Mutational analysis of a nanobody against a DUF4286 family protein

The starting design is a 123-residue nanobody (VHH) modelled against a DUF4286 family protein from Lacihabitans, with its CDRs and part of its framework resting on a largely helical surface. All structures and binding outcomes here are computational predictions, and none has been measured. Residues are numbered sequentially along each chain, not by an antibody scheme.

Target sequence: MLLENITFSVSKSNSAAFEAWIKGEIEDIRIWVEDIHSYKLLTEIDPESSNYSIQFTFSTKEQFDVFKQLHFDVLLSKAQNKFLGEILHFNTLLQKF

Starting nanobody sequence: QVQLQESGGGLVQAGDSLRLSCAASGRNLSLDIMGWFRQAPGKEREFVAASQRNEYYADSVKGRFTISRNNAKNTVYLQMNSLKPEDTAVYYCVAVTPGRRNGLGRGGMIIYWGQGTQVTVSS

Predicted complex (target, then binder):
């Protein structure tokens, strides 16, 4: 079981727009992954930003590699375009032990 | 059993065009993602293009390559224009289908690869 975690950081003024947008993107992606979970971070990292964890799970490395090329890079590009570069992200690929 | 068969590869000169085809058998792929990856010698397989609701392209081919599909023929095409030597690779058709488990619609994907077709672009 593999998990790709994306942490998005957006300005607080963009929080509502991001939440609405990401919910729509998740629904388009849901059938291609084992599972998706989305969370808003309650731990405040920066007082001027809101942070979100979007987690995608995969059974195999091959599934992750294909997903990255077909959906993930596209998702990140859409985020940059929609929020005019006012969004940051950090990705972490995890293996369940 | 799903099978993907590529055709249309060959040897061409820089600036030429080629059209690759990928015929699918074994299931109706109208709702699947169909696409193309390529692998040059000594390199990892890389994304080229995909067709789902929209068309998506790698930056290196955008504006030169066009993906299209004919759902009635269960076939996806890659029109490659203005070919460059760096486009030389084995081109693989891919189909990506939602997974199933014991009749339940559990998530995940099933990935089908073609055998590959060689494209060689000489300068």
């Amino acid at each position: 079981m593999l998990l790709e975690n994306i942490t998005f950081s957006v300005s607080k003024s963009n929080s509502a727009a991001f939440e609405a947008w990401i919910k729509g993107e998740i629904e388009d992606i849901r059938i291609w992954v084992e599972d998706i979970h989305s969370y808003k971070l309650l731990t405040e990292i920066d007082p001027e930003s809101s942070n979100y964890s979007i987690q995608f799970t995969f059974s195999t490395k091959e599934q992750f590699d294909v997903f990255k090329q077909l959906h993930f890079d596209v998702l990140l590009s859409k985020a940059q375009n929609k929020f005019l570069g006012e969004i940051l992200h950090f990705n972490t690929l995890l293996q369940k032990f | 059993q799903v099978q993907l068969q590529e055709s249309g590869g060959g040897l061409v000169q820089a600036g030429d065009s080629l059209r690759l085809s990928c015929a699918a058998s074994g299931r109706n792929l109208s709702l699947d993602i169909m696409g193309w990856f390529r692998q040059a010698p000594g390199k990892e397989r890389e994304f080229v293009a995909a067709s789902q609701r929209n068309e998506y392209y790698a930056d290196s081919v955008k504006g030169r390559f066009t993906i299209s599909r004919n759902n009635a023929k269960n076939t996806v095409y890659l029109q490659m224009n203005s070919l460059k030597p760096e486009d030389t690779a084995v081109y693989y058709c891919v189909a990506v289908t939602p997974g199933r488990r014991n009749g339940l619609g559990r998530g995940g994907m099933i990935i089908y690869w073609g055998q590959g077709t060689q494209v060689t672009v000489s300068s």

Binder I33, V96, P98 and M109 surround target W32, while binder I33 and F47 cover target L70. The CDR3 residues M109 and I111 lie along target E62, Q63, V66 and F67, and binder G108 forms a backbone hydrogen bond with target V33. Each candidate is made from, and compared with, the working design, the best so far. Mutations always refer to the binder.

The first candidate, A50->T/G107->Y/G108->Y, is predicted to be neutral. In CDR2, T50 packs more closely on target L70, but the two CDR3 tyrosines only graze the target. The backbone bond from position 108 to target V33 disappears, so gains and losses may cancel. The starting design is kept.

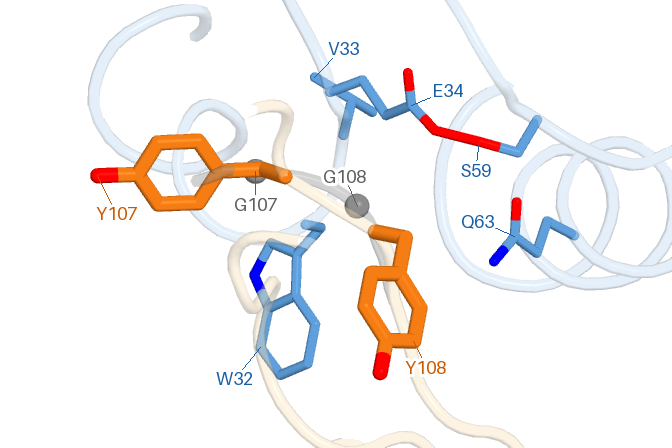
G108->Y and G107->Y near target W32, V33, E34 and Q63, with old side chains in gray, new ones in orange and target residues in blue. Dashes in these pictures mark polar contacts in a single prediction; the discussion ignores those that don't recur across predictions.

With L31->Y/Q52->Y, predicted binding is about the same. Y52 in CDR2 rests against target W32, which the glutamine only brushed, while CDR1 position 31 stays marginal. The added aromatic contact brings no evident benefit, and neither mutation is retained.

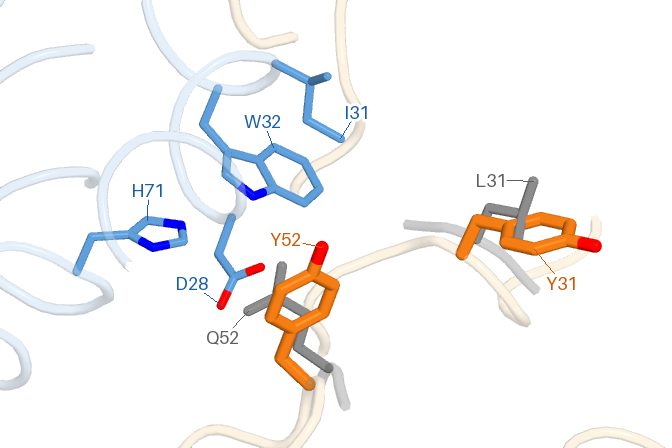
Q52->Y and L31->Y with target D28, I31, W32 and H71.

N102->L/R106->K, both in CDR3, is expected to be a stronger binder and becomes the working design. The contacts do not explain why. Position 102 makes no lasting contact before or after, K106 just reaches target E34, and a salt bridge from binder R53 to target D28 is lost.

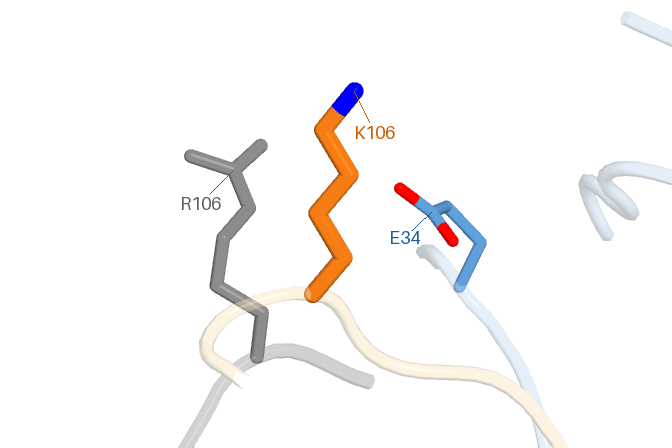
R106->K beside target E34.

E55->T/G103->F/G108->N is predicted to be deleterious and is dropped. No reliable pose emerges, so any explanation is tentative. Binder E55 and G103 had no stable target contact, whereas G108 bonded to the backbone of target V33. Replacing two glycines may restrict the shapes CDR3 can adopt.

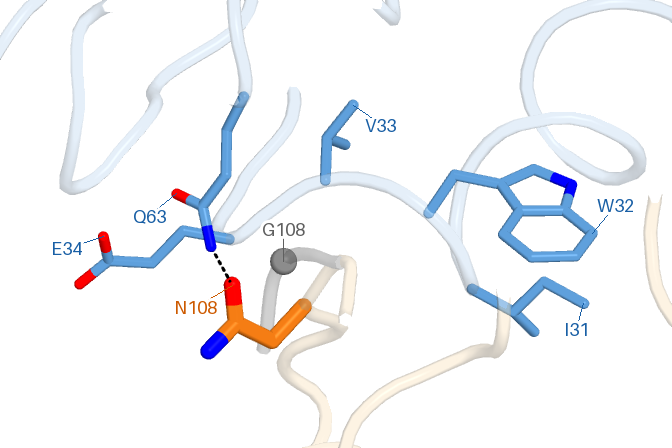
G108->N with target I31, W32, V33, E34 and Q63.

For I33->F/K106->N/I111->Y, the expectation is a much weaker binder, again without a trustworthy pose. Binder I33 had packed on target W32 and L70, and I111 on target E62, Q63 and V66. Aromatic rings may be too bulky at these sites, although the loss of the lysine cannot be excluded as a cause. The working design stands.

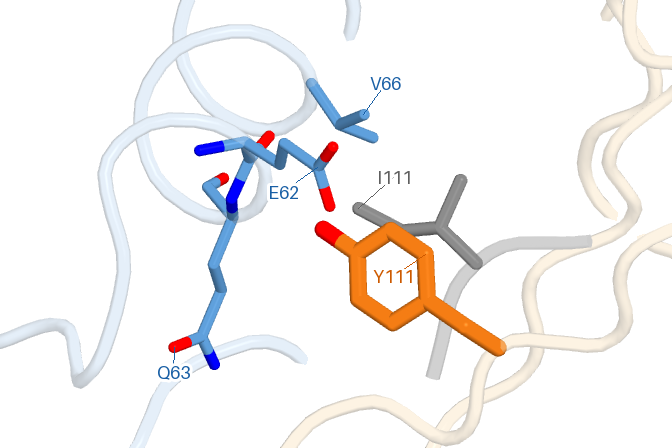
I111->Y with target E62, Q63 and V66.

Q52->E/T97->I leaves predicted binding essentially unchanged and is not adopted. Both positions, in CDR2 and CDR3 respectively, remain at the fringe of target W32, although neighboring binder V96 picks up a contact with target V66.

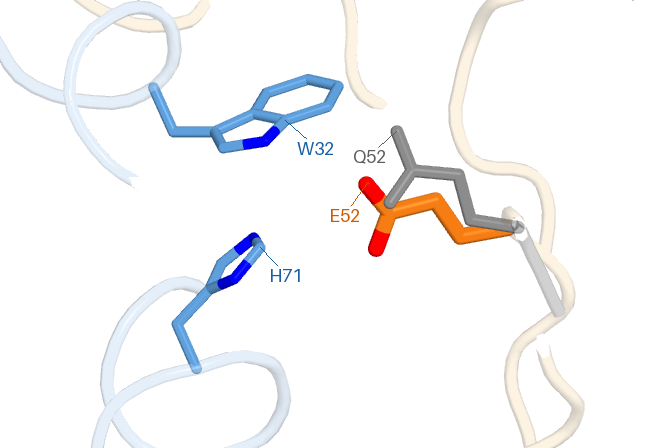
Q52->E near target W32 and H71.

Q52->E/V96->I/T97->I is predicted to be strongly beneficial, and all three mutations are carried forward. It differs from the previous candidate only at position 96, which isolates V96->I as decisive in this background. Where the working design's valine met target W32, the isoleucine packs on target V66, and its extra carbon plausibly fills that hydrophobic site better.

The framework contacts shift too. Binder F37 now packs on target E62 and D65, and binder R45 forms a salt bridge with E62. These gains appear to outweigh lost contacts from binder Y56, I111 and W113 to target V74, V66 and E62, respectively.

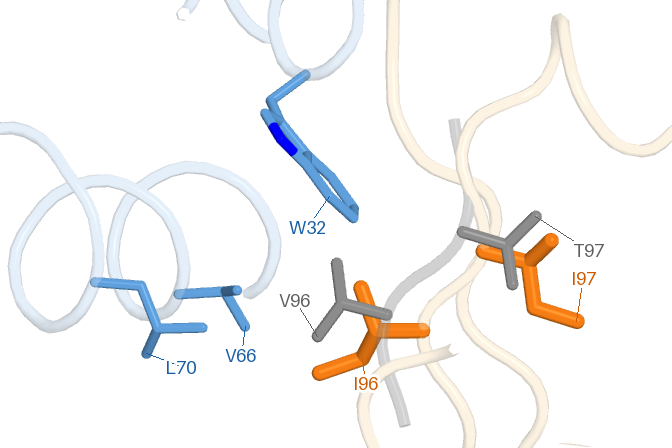
V96->I and T97->I with target W32, V66 and L70.

L31->I/G107->W is expected to be a stronger binder and replaces the working design. Glycine 107 barely reached the target, whereas tryptophan spreads across target R30, I31 and E34. Its broad ring suits both the isoleucine and the aliphatic stems of the charged residues. Binder D32 also gains contact with target W32. Binder position 31 stays off the interface, so W107 is the likelier contributor, though it is not tested alone.

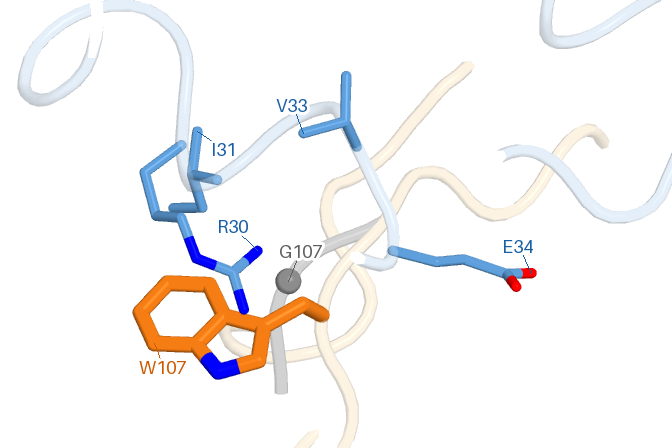
G107->W with target R30, I31, V33 and E34.

The prediction for D32->Y/Y56->V/G108->S is a weaker binder, and the working design is kept. Binder Y32 loses target W32, while V56 still reaches target L70. S108 lacks the backbone bonds that glycine made to target I31 and V33, and adjacent W107 comes away from target R30 and E34. New salt bridges from binder R101 and K106 to target E34 and D35 apparently do not compensate.

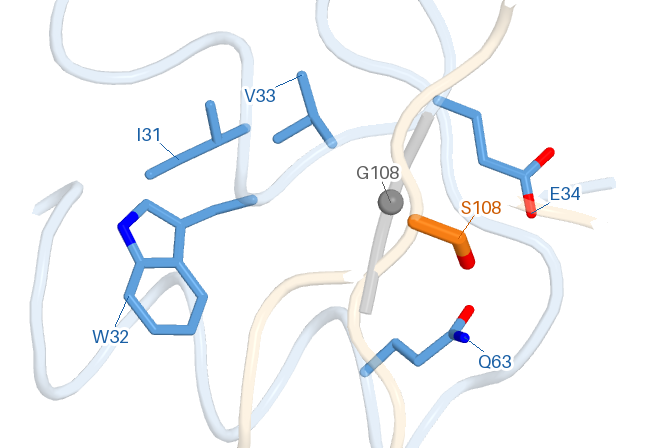
G108->S with target I31, W32, V33, E34 and Q63.

Y56->L/R101->F is predicted to be strongly deleterious and is rejected. Leucine preserves the CDR2 contact with target L70, and F101 loses the arginine's faint contact with target I31. The larger change lies elsewhere, as binder F37 leaves target E62, D65 and V66, which suggests that the nanobody sits differently.

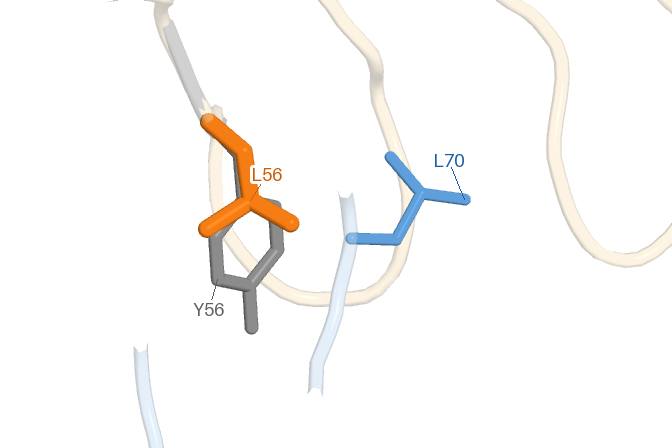
Y56->L beside target L70, with the old binder superimposed on the new pose.

Y56->I/W107->F/I111->S is also expected to be a much weaker binder and is set aside. Binder I56 still covers target L70, and F107 meets the same residues as the tryptophan, albeit with a smaller ring. The clearest loss is at position 111, where the short, polar serine gives up packing on target E62 and Q63. The three effects cannot be separated.

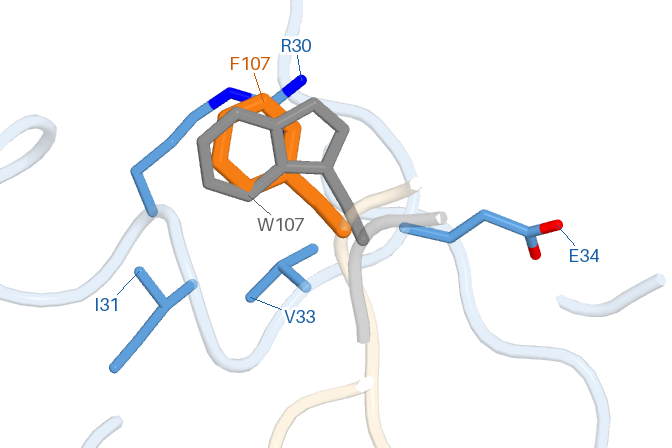
W107->F with target R30, I31, V33 and E34.

With I33->Y/Y56->W/P98->L, predicted binding falls sharply, so none is kept. Binder Y33 holds target W32 but loses L70, which W56 scarcely reaches. L98 retains the proline's contacts with target I31 and W32, while binder F37 loses target E62 and D65. The larger side chains seem to displace the binder rather than improve its fit.

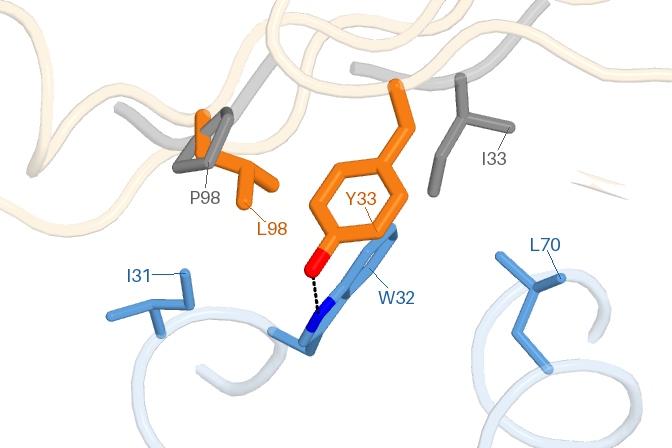
P98->L and I33->Y with target I31, W32 and L70.

The CDR2 pair A50->M/Y57->Q is predicted to be markedly deleterious and is discarded. Methionine packs on target L70 as alanine did, and Q57 loses a slight contact with target Q69. Binder F37 again separates from target E62, D65 and V66, possibly because the longer residue at position 50 holds the framework away.

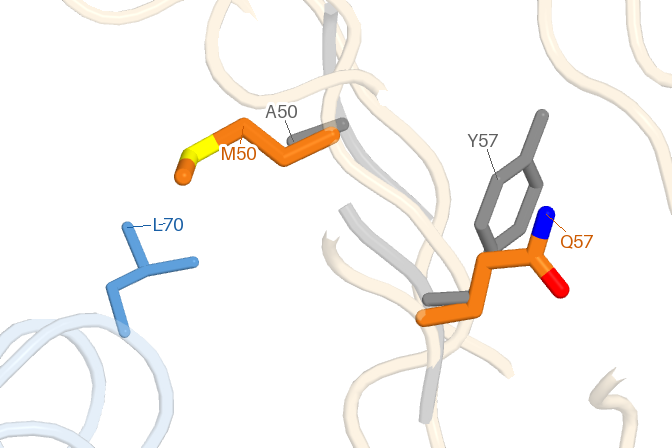
A50->M and Y57->Q near target L70, with the old binder superimposed on the new pose.

Y56->F/P98->V is expected to be a far weaker binder and is not retained. Locally little is lost: F56 touches target L70 and V74, and V98 still meets target I31 and W32. However, binder F37 loses target E62 and D65, and W107 loses target R30. Proline's rigidity may help to position CDR3, though the missing tyrosine hydroxyl could also matter.

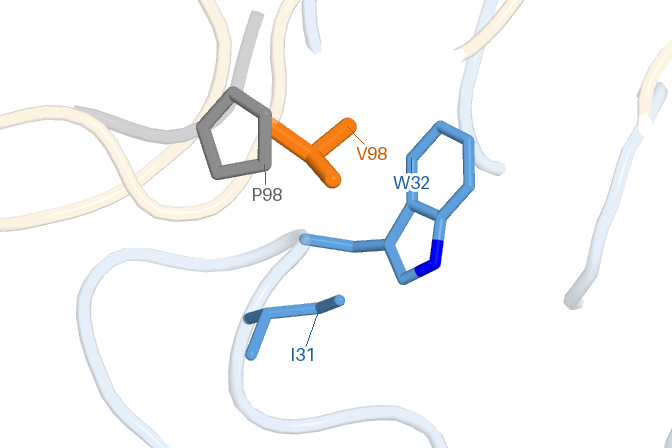
P98->V with target I31 and W32.

For E52->M/Y57->N, the predicted effect is strongly deleterious, leaving the working design in place. M52 finds target H71, but N57 has no lasting contact. Binder Y56 comes off target L70, and F37 off target E62 and D65. A peripheral hydrophobic gain seems a poor exchange for this packing.

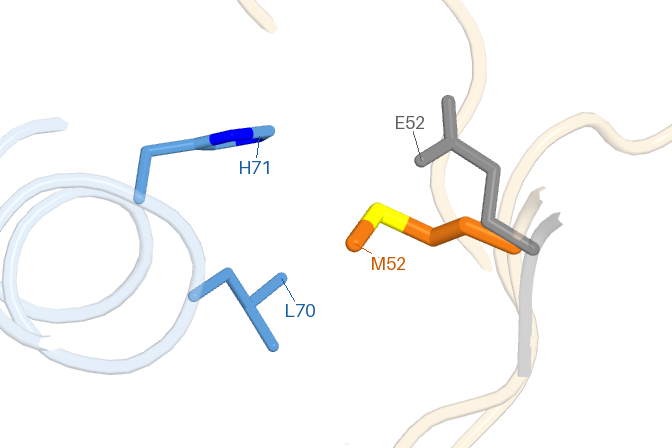
E52->M with target L70 and H71, with the old binder superimposed on the new pose.

I33->F/Y56->T is predicted to be a much weaker binder and is not taken forward. Binder F33 keeps target L70 but loses W32, and T56 falls out of contact. Binder I96 leaves target V66, while F37 moves from target E62 and D65 to L70, consistent with the framework sliding along the helix.

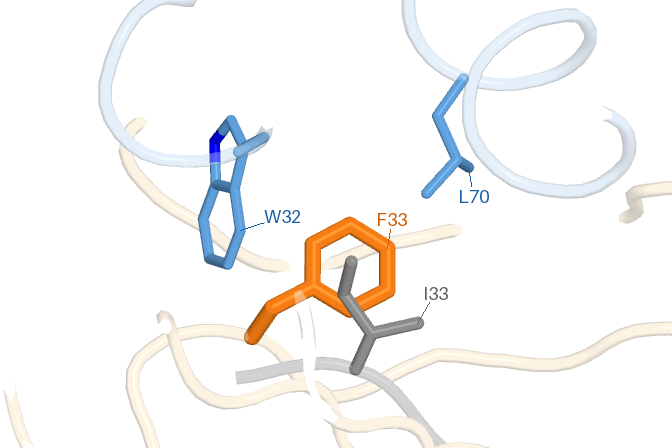
I33->F with target W32 and L70.

The best design overall carries L31->I/Q52->E/V96->I/T97->I/N102->L/R106->K/G107->W. It is expected to be a far stronger binder than the starting design, and its interface is modelled with confidence.

Final nanobody sequence: QVQLQESGGGLVQAGDSLRLSCAASGRNLSIDIMGWFRQAPGKEREFVAASERNEYYADSVKGRFTISRNNAKNTVYLQMNSLKPEDTAVYYCVAIIPGRRLGLGKWGMIIYWGQGTQVTVSS

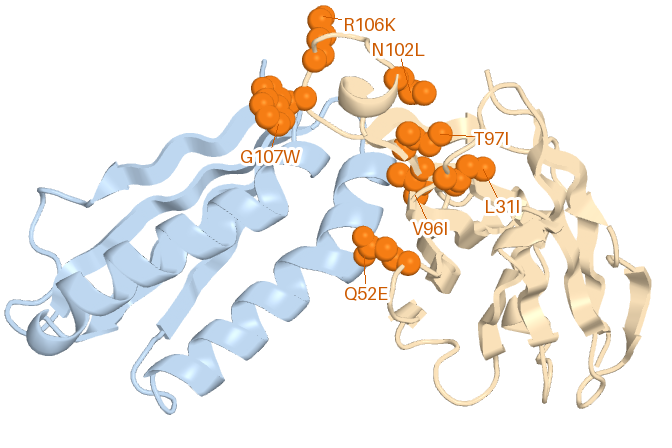
The final complex, with the target in pale blue, the binder in pale orange and side chains that differ from the start as orange spheres.

For this target, the predictions favor closely fitted hydrophobic packing on W32, V66 and L70. On the binder, that means isoleucine at 96 against target V66, which is the best-supported choice, with I33 bridging target W32 and L70, and P98 and M109 also meeting W32. Small A50 and aromatic F47 and Y56 cover target L70. A broad tryptophan at 107 suits target R30, I31 and E34, beside a G108 that preserves backbone bonds to target I31 and V33. Binder F37, I111 and W113 provide nonpolar packing around target E62.

The predictions disfavor aromatics at binder position 33, replacement of Y56, Y57, P98 or I111, and changes that pull F37 off target E62 and D65. These cautions rest on combined mutations, so individual blame is uncertain. Extra peripheral contacts or salt bridges are not expected to make up for disturbed central packing.